Biochemist: The target is a glyoxalase-like domain-containing protein from Burkholderiales, with this sequence: MELDHLVVGAATLEEGVAWCDRVLGVTPQPGGKHALMGTHNRLVSISGPNHPRCYLEIIAIDPAAPPPGRPRWFDLDQPALRERLALGPGLIHWVARVPNLDAALAYWRGEGVDAGEAVDASRGALRWRIALREDGRRLRREALPVLIQWDEAHPTDTLPDQGVHLLGFETRDGLKARLATPLGEVELGVIG

The starting minibinder is: SEKAEKLEKEIEKFIEKQGSDLAKFLMFFLAAIDKAVKEGDKEFQKEVHELHRKYKKKVEELNK

Backbone model:
Amino acid sequence: MELDHLVVGAATLEEGVAWCDRVLGVTPQPGGKHALMGTHNRLVSISGPNHPRCYLEIIAIDPAAPPPGRPRWFDLDQPALRERLALGPGLIHWVARVPNLDAALAYWRGEGVDAGEAVDASRGALRWRIALREDGRRLRREALPVLIQWDEAHPTDTLPDQGVHLLGFETRDGLKARLATPLGEVELGVIG
Amino acid sequence: SEKAEKLEKEIEKFIEKQGSDLAKFLMFFLAAIDKAVKEGDKEFQKEVHELHRKYKKKVEELNK
């Protein structure tokens, strides 16, 4: 198991881009659209000494997308989180990379953890499986990440090093991450 | 078994360093279960679950 990416939510993608410039000192790279969930994103590589192939995702509801017919992932449709994001972007969750998503989900289910079901997804050359709950909720009480399994290609394969590197993260009292950035060392704490 | 004894030592070392971080504790076992499934080692799979439950109680007590 390895940390795959951090998730920063924003009310709009434009606000998320501005946040990256102000807080991290970088312009995030283009991402893509998530047709399944009606979201879109921008990406920043944050690979660090002990965290290979790691990135930060800026994610927002895509105003051009039709409603997805189900609650969006990461609690993005939850009123409390939407209200908080109206005040500005912030860290909302983390995603862990696993080599066998089916085995991981089965193991957690056997231990009483419902991380939902694996869903296939793709974007360009990227192909992955990701665990999604039907209700779109984060496992916040457990502080557990979303689980993802990539095929061979990974988003960081095409992301430049922009000078942002993950130094470490903690989950004990809520998710916190320390980043080296062009603006100095930054700590991000989960906003809600 | 020998795998379970090694895993138990690793669990105790993890708790000593990470304390009551329940999320990282739950993620810790995914590597062990992946190995057990890949090798078809049903007995070790059972032992991983047993060790998880044994030490989950200990981690939960540290969070009180």
């Amino acid at each position: 198991m390895e940390l795959d990416h951090l998730v920063v939510g924003a009310a709009t993608l434009e606000e998320g881009v501005a946040w990256c410039d102000r807080v991290l000192g970088v312009t995030p790279q283009p991402g893509g659209k998530h047709a399944l969930m009606g979201t879109h994103n921008r990406l920043v590589s944050i690979s660090g000494p002990n965290h290979p192939r790691c990135y930060l995702e800026i994610i927002a509801i895509d105003p051009a997308a039709p409603p997805p017919g189900r609650p969006r992932w990461f609690d993005l449709d939850q009123p409390a989180l939407r209200e908080r994001l109206a005040l500005g972007p912030g860290l909302i969750h983390w995603v862990a990379r696993v080599p066998n998503l089916d085995a991981a989900l089965a193991y957690w289910r056997g231990e009483g953890v419902d991380a939902g079901e694996a869903v296939d997804a793709s974007r360009g050359a990227l192909r992955w499986r990701i665990a999604l709950r039907e209700d779109g909720r984060r496992l916040r009480r457990e502080a557990l990440p979303v689980l993802i399994q990539w095929d061979e290609a990974h988003p960081t394969d095409t992301l430049p090093d922009q000078g942002v590197h993950l130094l470490g993260f903690e989950t004990r009292d809520g998710l916190k991450a320390r980043l080296a950035t062009p603006l100095g060392e930054v700590e991000l704490g989960v906003i809600g | 078994s020998e795998k379970a004894e090694k895993l138990e030592k690793e669990i105790e070392k993890f708790i000593e360093k990470q304390g009551s971080d329940l999320a990282k504790f739950l993620m810790f076992f995914l590597a062990a279960i992946d190995k057990a499934v890949k090798e078809g080692d049903k007995e070790f799979q059972k032992e991983v679950h047993e060790l998880h439950r044994k030490y989950k109680k200990k981690v939960e007590e540290l969070n009180k």

All structures and outcomes here are computed predictions, untested by experiment.

Binder S20 sits in a loop and only grazes target R172. Does S20G loosen the binder's hold on the target?

Structural biologist: No, the predicted hold becomes firmer, and this mutant becomes the parent for further substitutions. G20 still just brushes target R172, but binder L62 gains a backbone hydrogen bond to that arginine. Glycine's backbone freedom may let the loop and neighbouring helices settle more comfortably.

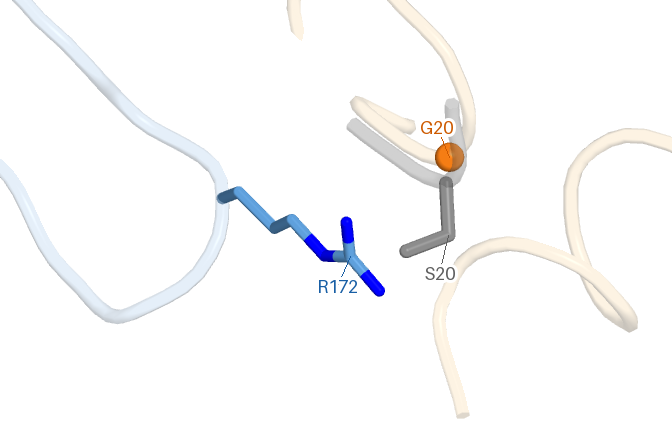
Binder substitution S20G beside target R172, with the old side chain in gray, the new in orange and target residues in blue. In every panel, a dashed line is a polar contact in that particular model; the text follows the consensus of the predictions, so the two can differ.

Biochemist: Binder F29, in helix 2, rests against target Y107. Is F29V enhancing, neutral or detrimental for affinity?

Structural biologist: Strongly detrimental in the prediction, so F29 stays. The mutant cannot be placed reliably on the target. Valine is probably too short to replace the ring against the tyrosine, and its branching suits a helix less well.

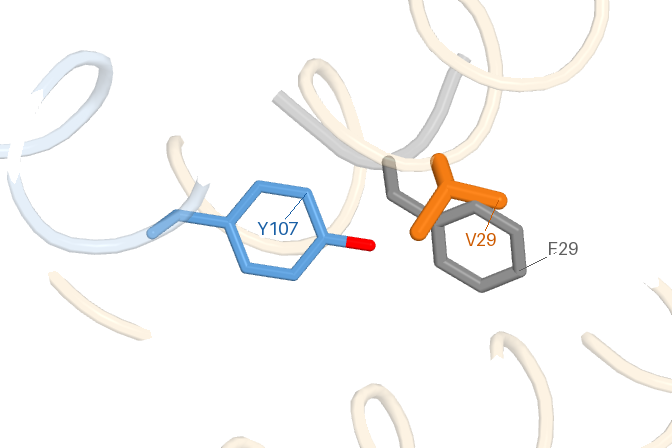
Binder substitution F29V beside target Y107.

Biochemist: Binder K24, also in helix 2, lies against target F169 and hydrogen-bonds to its backbone. Is binding better with K24L?

Structural biologist: No, it is predicted to be far worse, and K24 is kept. No trustworthy bound arrangement emerges. Leucine's side chain cannot donate a hydrogen bond, so it likely gives up an anchor on that target strand.

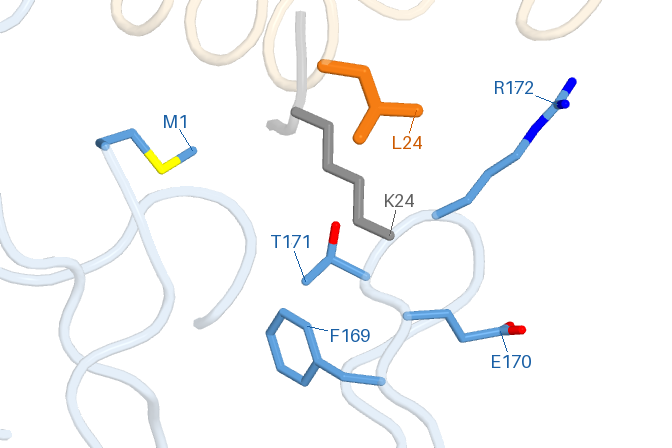
Binder substitution K24L with target M1, F169, E170, T171 and R172.

Biochemist: Back in the binder's loop, G20 hardly reaches target R172. Is G20E an improvement over the parent?

Structural biologist: No, it is a step backward for predicted binding, so glycine remains. E20 leans on target R172 and forms a salt bridge with it, but the hydrogen bond from binder L62's backbone disappears. The charge pair may not repay the loss of the loop shape that glycine allows.

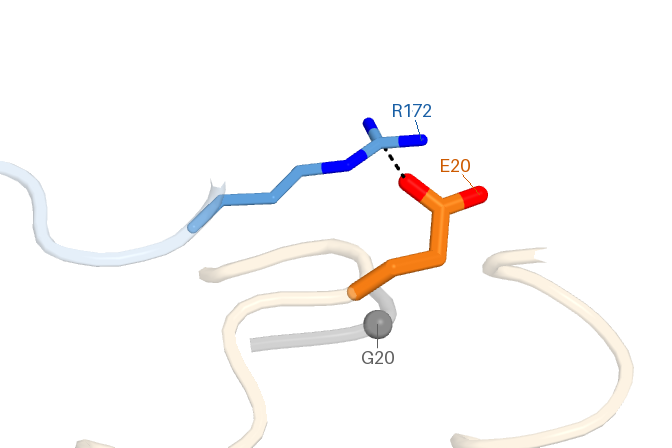
Binder substitution G20E beside target R172.

Biochemist: Binder H52, in helix 3, touches target Y107 and E111 and hydrogen-bonds to the tyrosine. What does H52S do to complex formation?

Structural biologist: It is predicted to leave it about unchanged, and the parent keeps H52. Serine still touches target Y107 and hydrogen-bonds to both residues. Binder L26 and K56 pick up target E111, and binder I33 reaches target A103. Meanwhile, binder V48 loses target Y107 and binder H49 loses target E111. These shifts may roughly cancel.

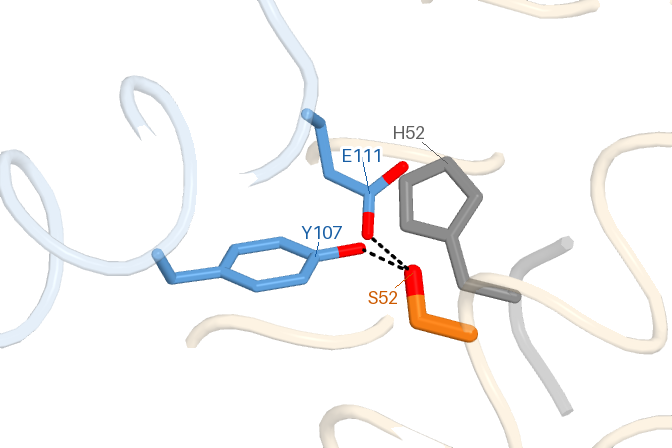
Binder substitution H52S with target Y107 and E111.

Biochemist: Next along that helix, binder R53 rests on target E111 and forms a salt bridge with it. Will R53Y let the binder engage more strongly?

Structural biologist: No, far less strongly by prediction, so R53 stays. Tyrosine finds no lasting contact, and binder D21, V48 and H49 lose packing against the target too. Removing the positive charge opposite the glutamate probably unsettles the wider interface.

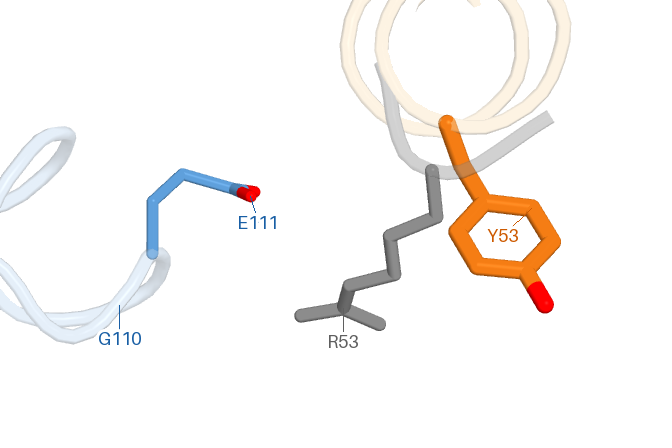
Binder substitution R53Y with target G110 and E111.

Biochemist: Binder L62, near the end of helix 3, hydrogen-bonds through its backbone to target R172. Does L62Y reduce the hold?

Structural biologist: Yes, the modelled hold is reduced, and leucine is retained. Y62 has no persistent contact with the target. Since the lost bond involves the backbone, the larger ring presumably acts indirectly, perhaps by shifting the helix end.

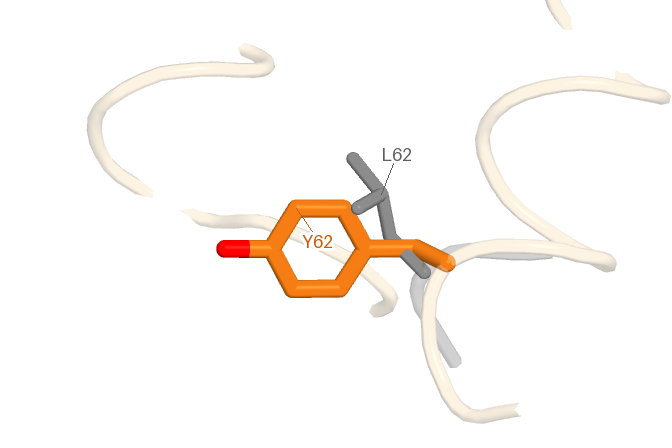
Binder substitution L62Y, with no target residue near enough to be drawn.

Biochemist: Binder H49, in helix 3, sits against target Y107 and E111 and hydrogen-bonds to the glutamate. How would you classify the effect of H49R on affinity?

Structural biologist: As severely detrimental to computed affinity, so H49 remains. Arginine keeps only the packing on target Y107, which binder V48 loses. Target E111 also exchanges its salt bridge with binder R53 for one with binder K56. The longer, charged side chain may disturb a polar network that compact histidine fits.

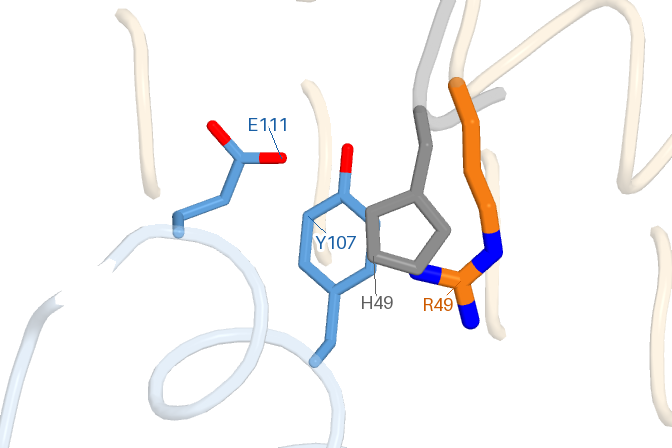
Binder substitution H49R with target Y107 and E111.

Biochemist: Binder I33, in helix 2, also touches target Y107. Does the binder bind better with I33F?

Structural biologist: Yes, predicted binding is better, and I33F joins S20G in the parent. F33 meets the same tyrosine, so the contacts alone do not explain the gain. A broad aromatic ring may simply cover it more snugly.

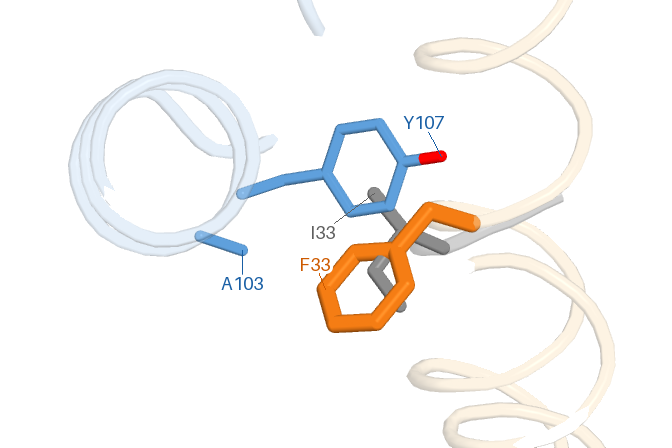
Binder substitution I33F with target A103 and Y107.

Biochemist: Binder L26, in helix 2, nestles against target W108 and L144. Is the L26R mutant an improvement over that parent?

Structural biologist: Yes, it improves predicted binding and becomes the new parent. Arginine keeps those partners, reaches target V113 and E142, and forms a salt bridge with the latter. Binder L22 now touches that glutamate too. A flexible stem with a polar tip may suit this spot, where a hydrophobic patch meets a charged loop.

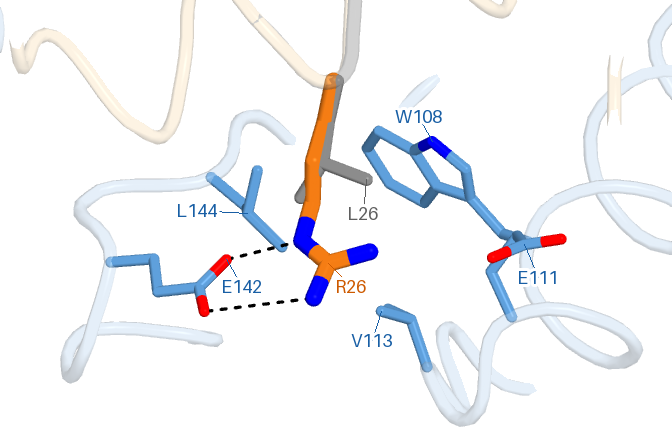
Binder substitution L26R with target W108, V113, E142 and L144.

Biochemist: In this parent, binder R53 hydrogen-bonds to the backbone of target G110, besides its packing and salt bridge with target E111. What is the forecast for complex formation with R53Y here?

Structural biologist: It is predicted to be heavily disfavoured, so arginine stays. Tyrosine again holds no stable contact. Binder K56 forms a salt bridge with target E111, while binder D21 and A23 lose packing on target T171. The lysine apparently cannot make up for the missing arginine.

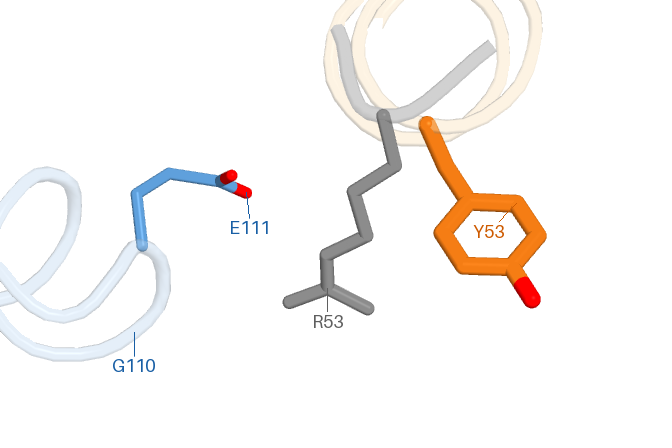
Binder substitution R53Y shown against target G110 and E111.

Biochemist: Binder A31, in helix 2, touches target M1. Will A31D make the binder engage more strongly?

Structural biologist: No, less strongly in the prediction, and alanine is kept. Aspartate still touches target M1 and adds a hydrogen bond to its backbone. Binder A23 gains target A143, while binder L22 loses target E142. Stripping water from a carboxylate beside a nonpolar side chain may cost more than the bond returns.

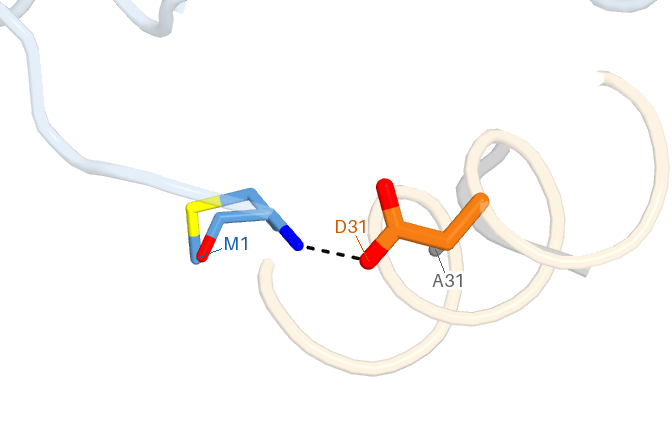
Binder substitution A31D beside target M1.

Biochemist: A turn further along, binder D34 lies against target P99. Does D34L weaken the hold?

Structural biologist: No, the predicted hold is essentially unaffected, and the parent retains D34. Leucine spreads over target V98, P99, A103 and A104, but binder L22, A23 and R26 lose packing on target E142, T171 and W108, respectively. Gains at one end of the helix may be offset at the other.

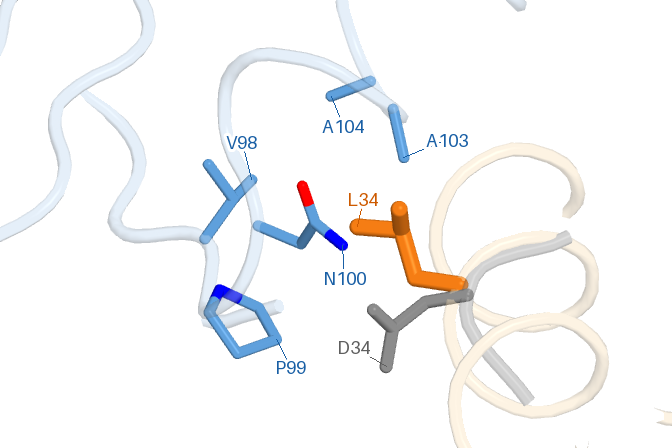
Binder substitution D34L with target V98, P99, A103 and A104.

Biochemist: Binder R26 lies across target W108, V113, E142 and L144, with a salt bridge to the glutamate. Is R26H enhancing, neutral or detrimental?

Structural biologist: Very detrimental to predicted affinity, so R26 stays. Histidine keeps target W108 and L144 and hydrogen-bonds to the backbone of target E142, without the salt bridge. Binder M27 and L30 both lose contact with target W108. The short, rigid ring may fit awkwardly and disrupt this neighbouring hydrophobic packing.

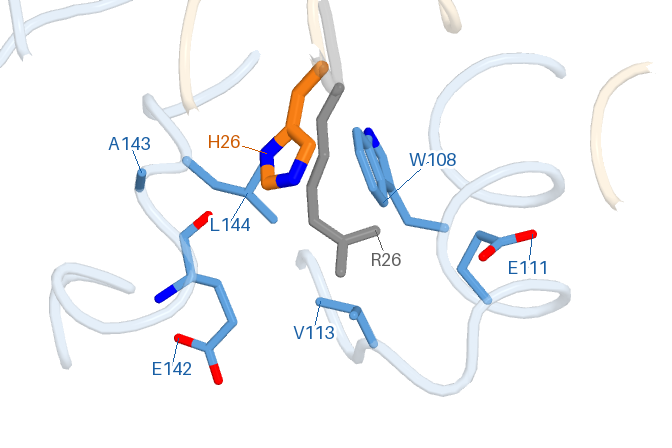
Binder substitution R26H with target W108, V113, E142 and L144.

Biochemist: Binder K24 still rests on target F169 and bonds to its backbone. Is binding better with K24W?

Structural biologist: No, modelled binding is much worse, and lysine remains. Tryptophan settles against target W94 and T171 instead, without the backbone bond, and binder D21 and A23 lose packing on the adjacent target loop. As with leucine, hydrophobic bulk seems a poor replacement for lysine's slender reach and amino group.

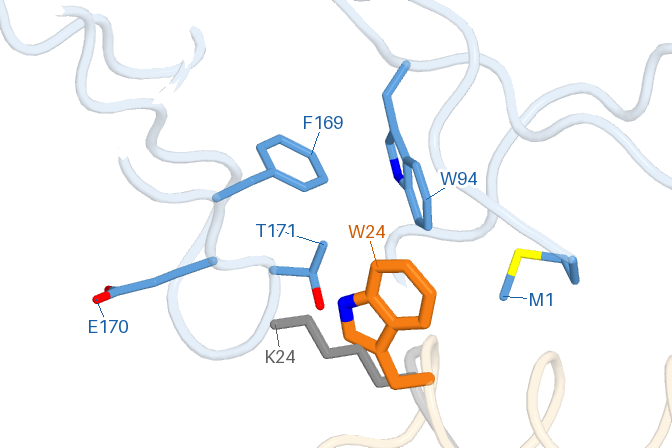
Binder substitution K24W with target W94, F169 and T171.

Biochemist: Binder N63, at the end of helix 3, makes a backbone hydrogen bond to target R172. Does N63V improve on the parent?

Structural biologist: No, predicted binding takes a step backward, so N63 is kept. Valine makes no consistent target contact, and binder L22 loses target E142. Its branched side chain may disfavour the backbone shape that presents the helix end to the target.

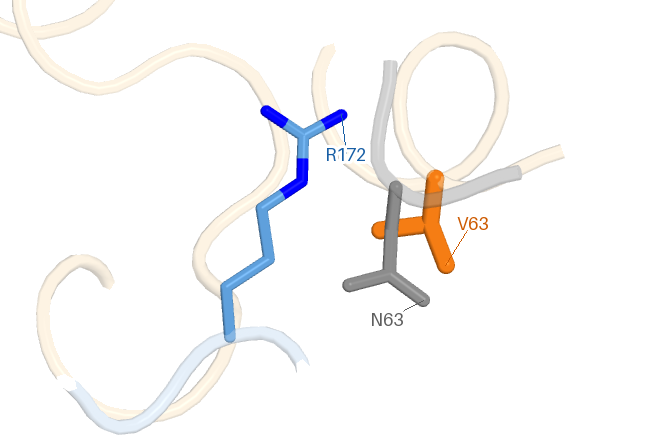
Binder substitution N63V beside target R172.

Biochemist: Binder H49 now touches target Y107, G110 and E111, still hydrogen-bonding to the glutamate. How does H49R affect complex formation in this parent?

Structural biologist: Complex formation is predicted to be disfavoured, and histidine stays. Arginine rests on target Y107 and this time forms a salt bridge with target E111. However, binder R53 loses its packing on that glutamate, and binder R26 loses target W108. Again, the longer side chain probably interferes with its neighbours.

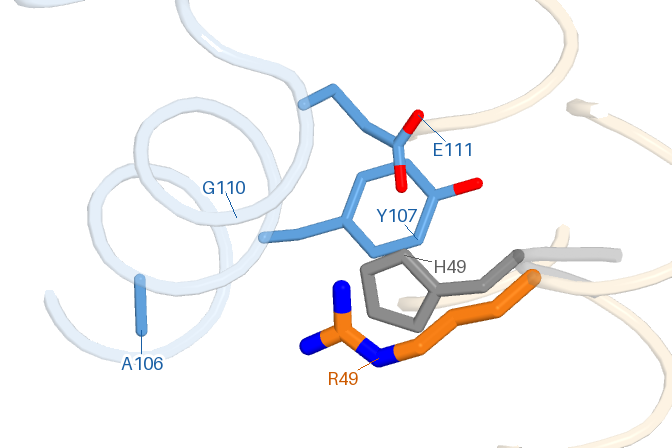
Binder substitution H49R with target Y107, G110 and E111.

Biochemist: Binder R26 has its salt bridge to target E142, along with packing there and on target W108, V113 and L144. Will R26Q let the binder engage more strongly?

Structural biologist: No, it is expected to engage about as strongly, and the parent keeps R26. Glutamine touches only target W108 and L144, so the salt bridge appears dispensable. Leucine has those same partners yet ranks below arginine, so contacts do not tell the whole story. What arginine and glutamine share is a flexible stem and a polar end.

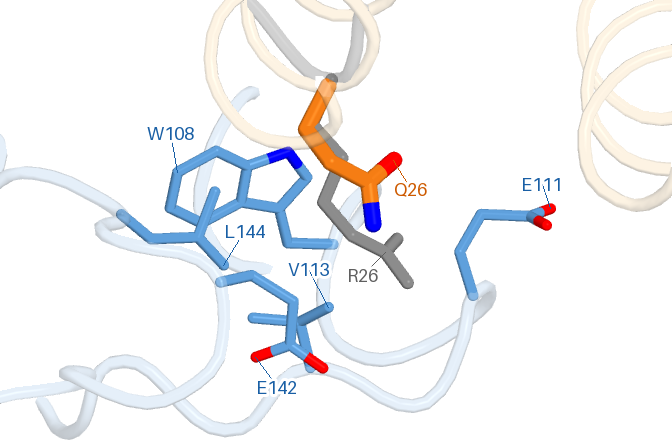
Binder substitution R26Q with target W108, V113, E142 and L144.

Biochemist: Which design ranks highest overall?

Structural biologist: The one carrying S20G, L26R and I33F. It is predicted to bind far better than the starting design, and its interface is modelled with confidence. Its sequence is: SEKAEKLEKEIEKFIEKQGGDLAKFRMFFLAAFDKAVKEGDKEFQKEVHELHRKYKKKVEELNK

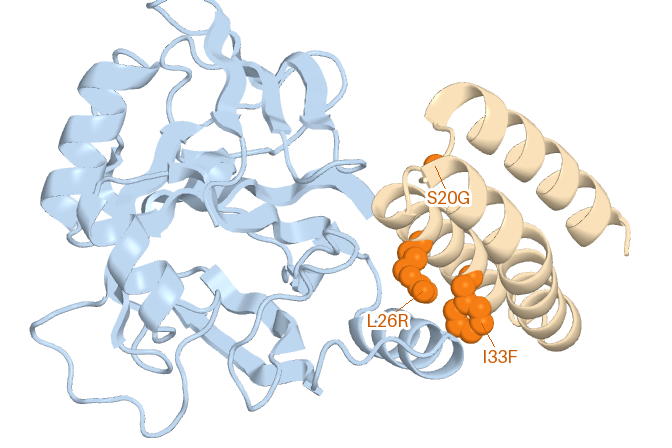
The whole final complex, with the target in pale blue, the binder in pale orange and the side chains that differ from the start as orange spheres.

Biochemist: What does this target want from a binder?

Structural biologist: The predictions favour a hydrophobic face on binder helix 2, with aromatic rings at positions 29 and 33 against target Y107. Binder M27 and L30 cover the patch around target W108 and L147, though neither is varied here. At binder position 26, a flexible polar residue such as arginine or glutamine does best, while at position 31 alanine is preferred to aspartate.

Around that face, they favour well-placed polar anchors: binder K24 for the backbone of target F169, and binder H49 and R53 for target E111. Near target R172, they prefer glycine at binder position 20 and a helix end that keeps binder L62 and N63. Binder positions 34 and 52 are more forgiving, accepting leucine and serine, respectively.

The predictions argue against shrinking binder F29 to valine, replacing binder K24 or R53 with hydrophobic or aromatic residues, and putting histidine at binder position 26 or arginine at 49. An added salt bridge or hydrogen bond is not enough on its own: G20E, A31D and H49R can each make one and still lower predicted binding.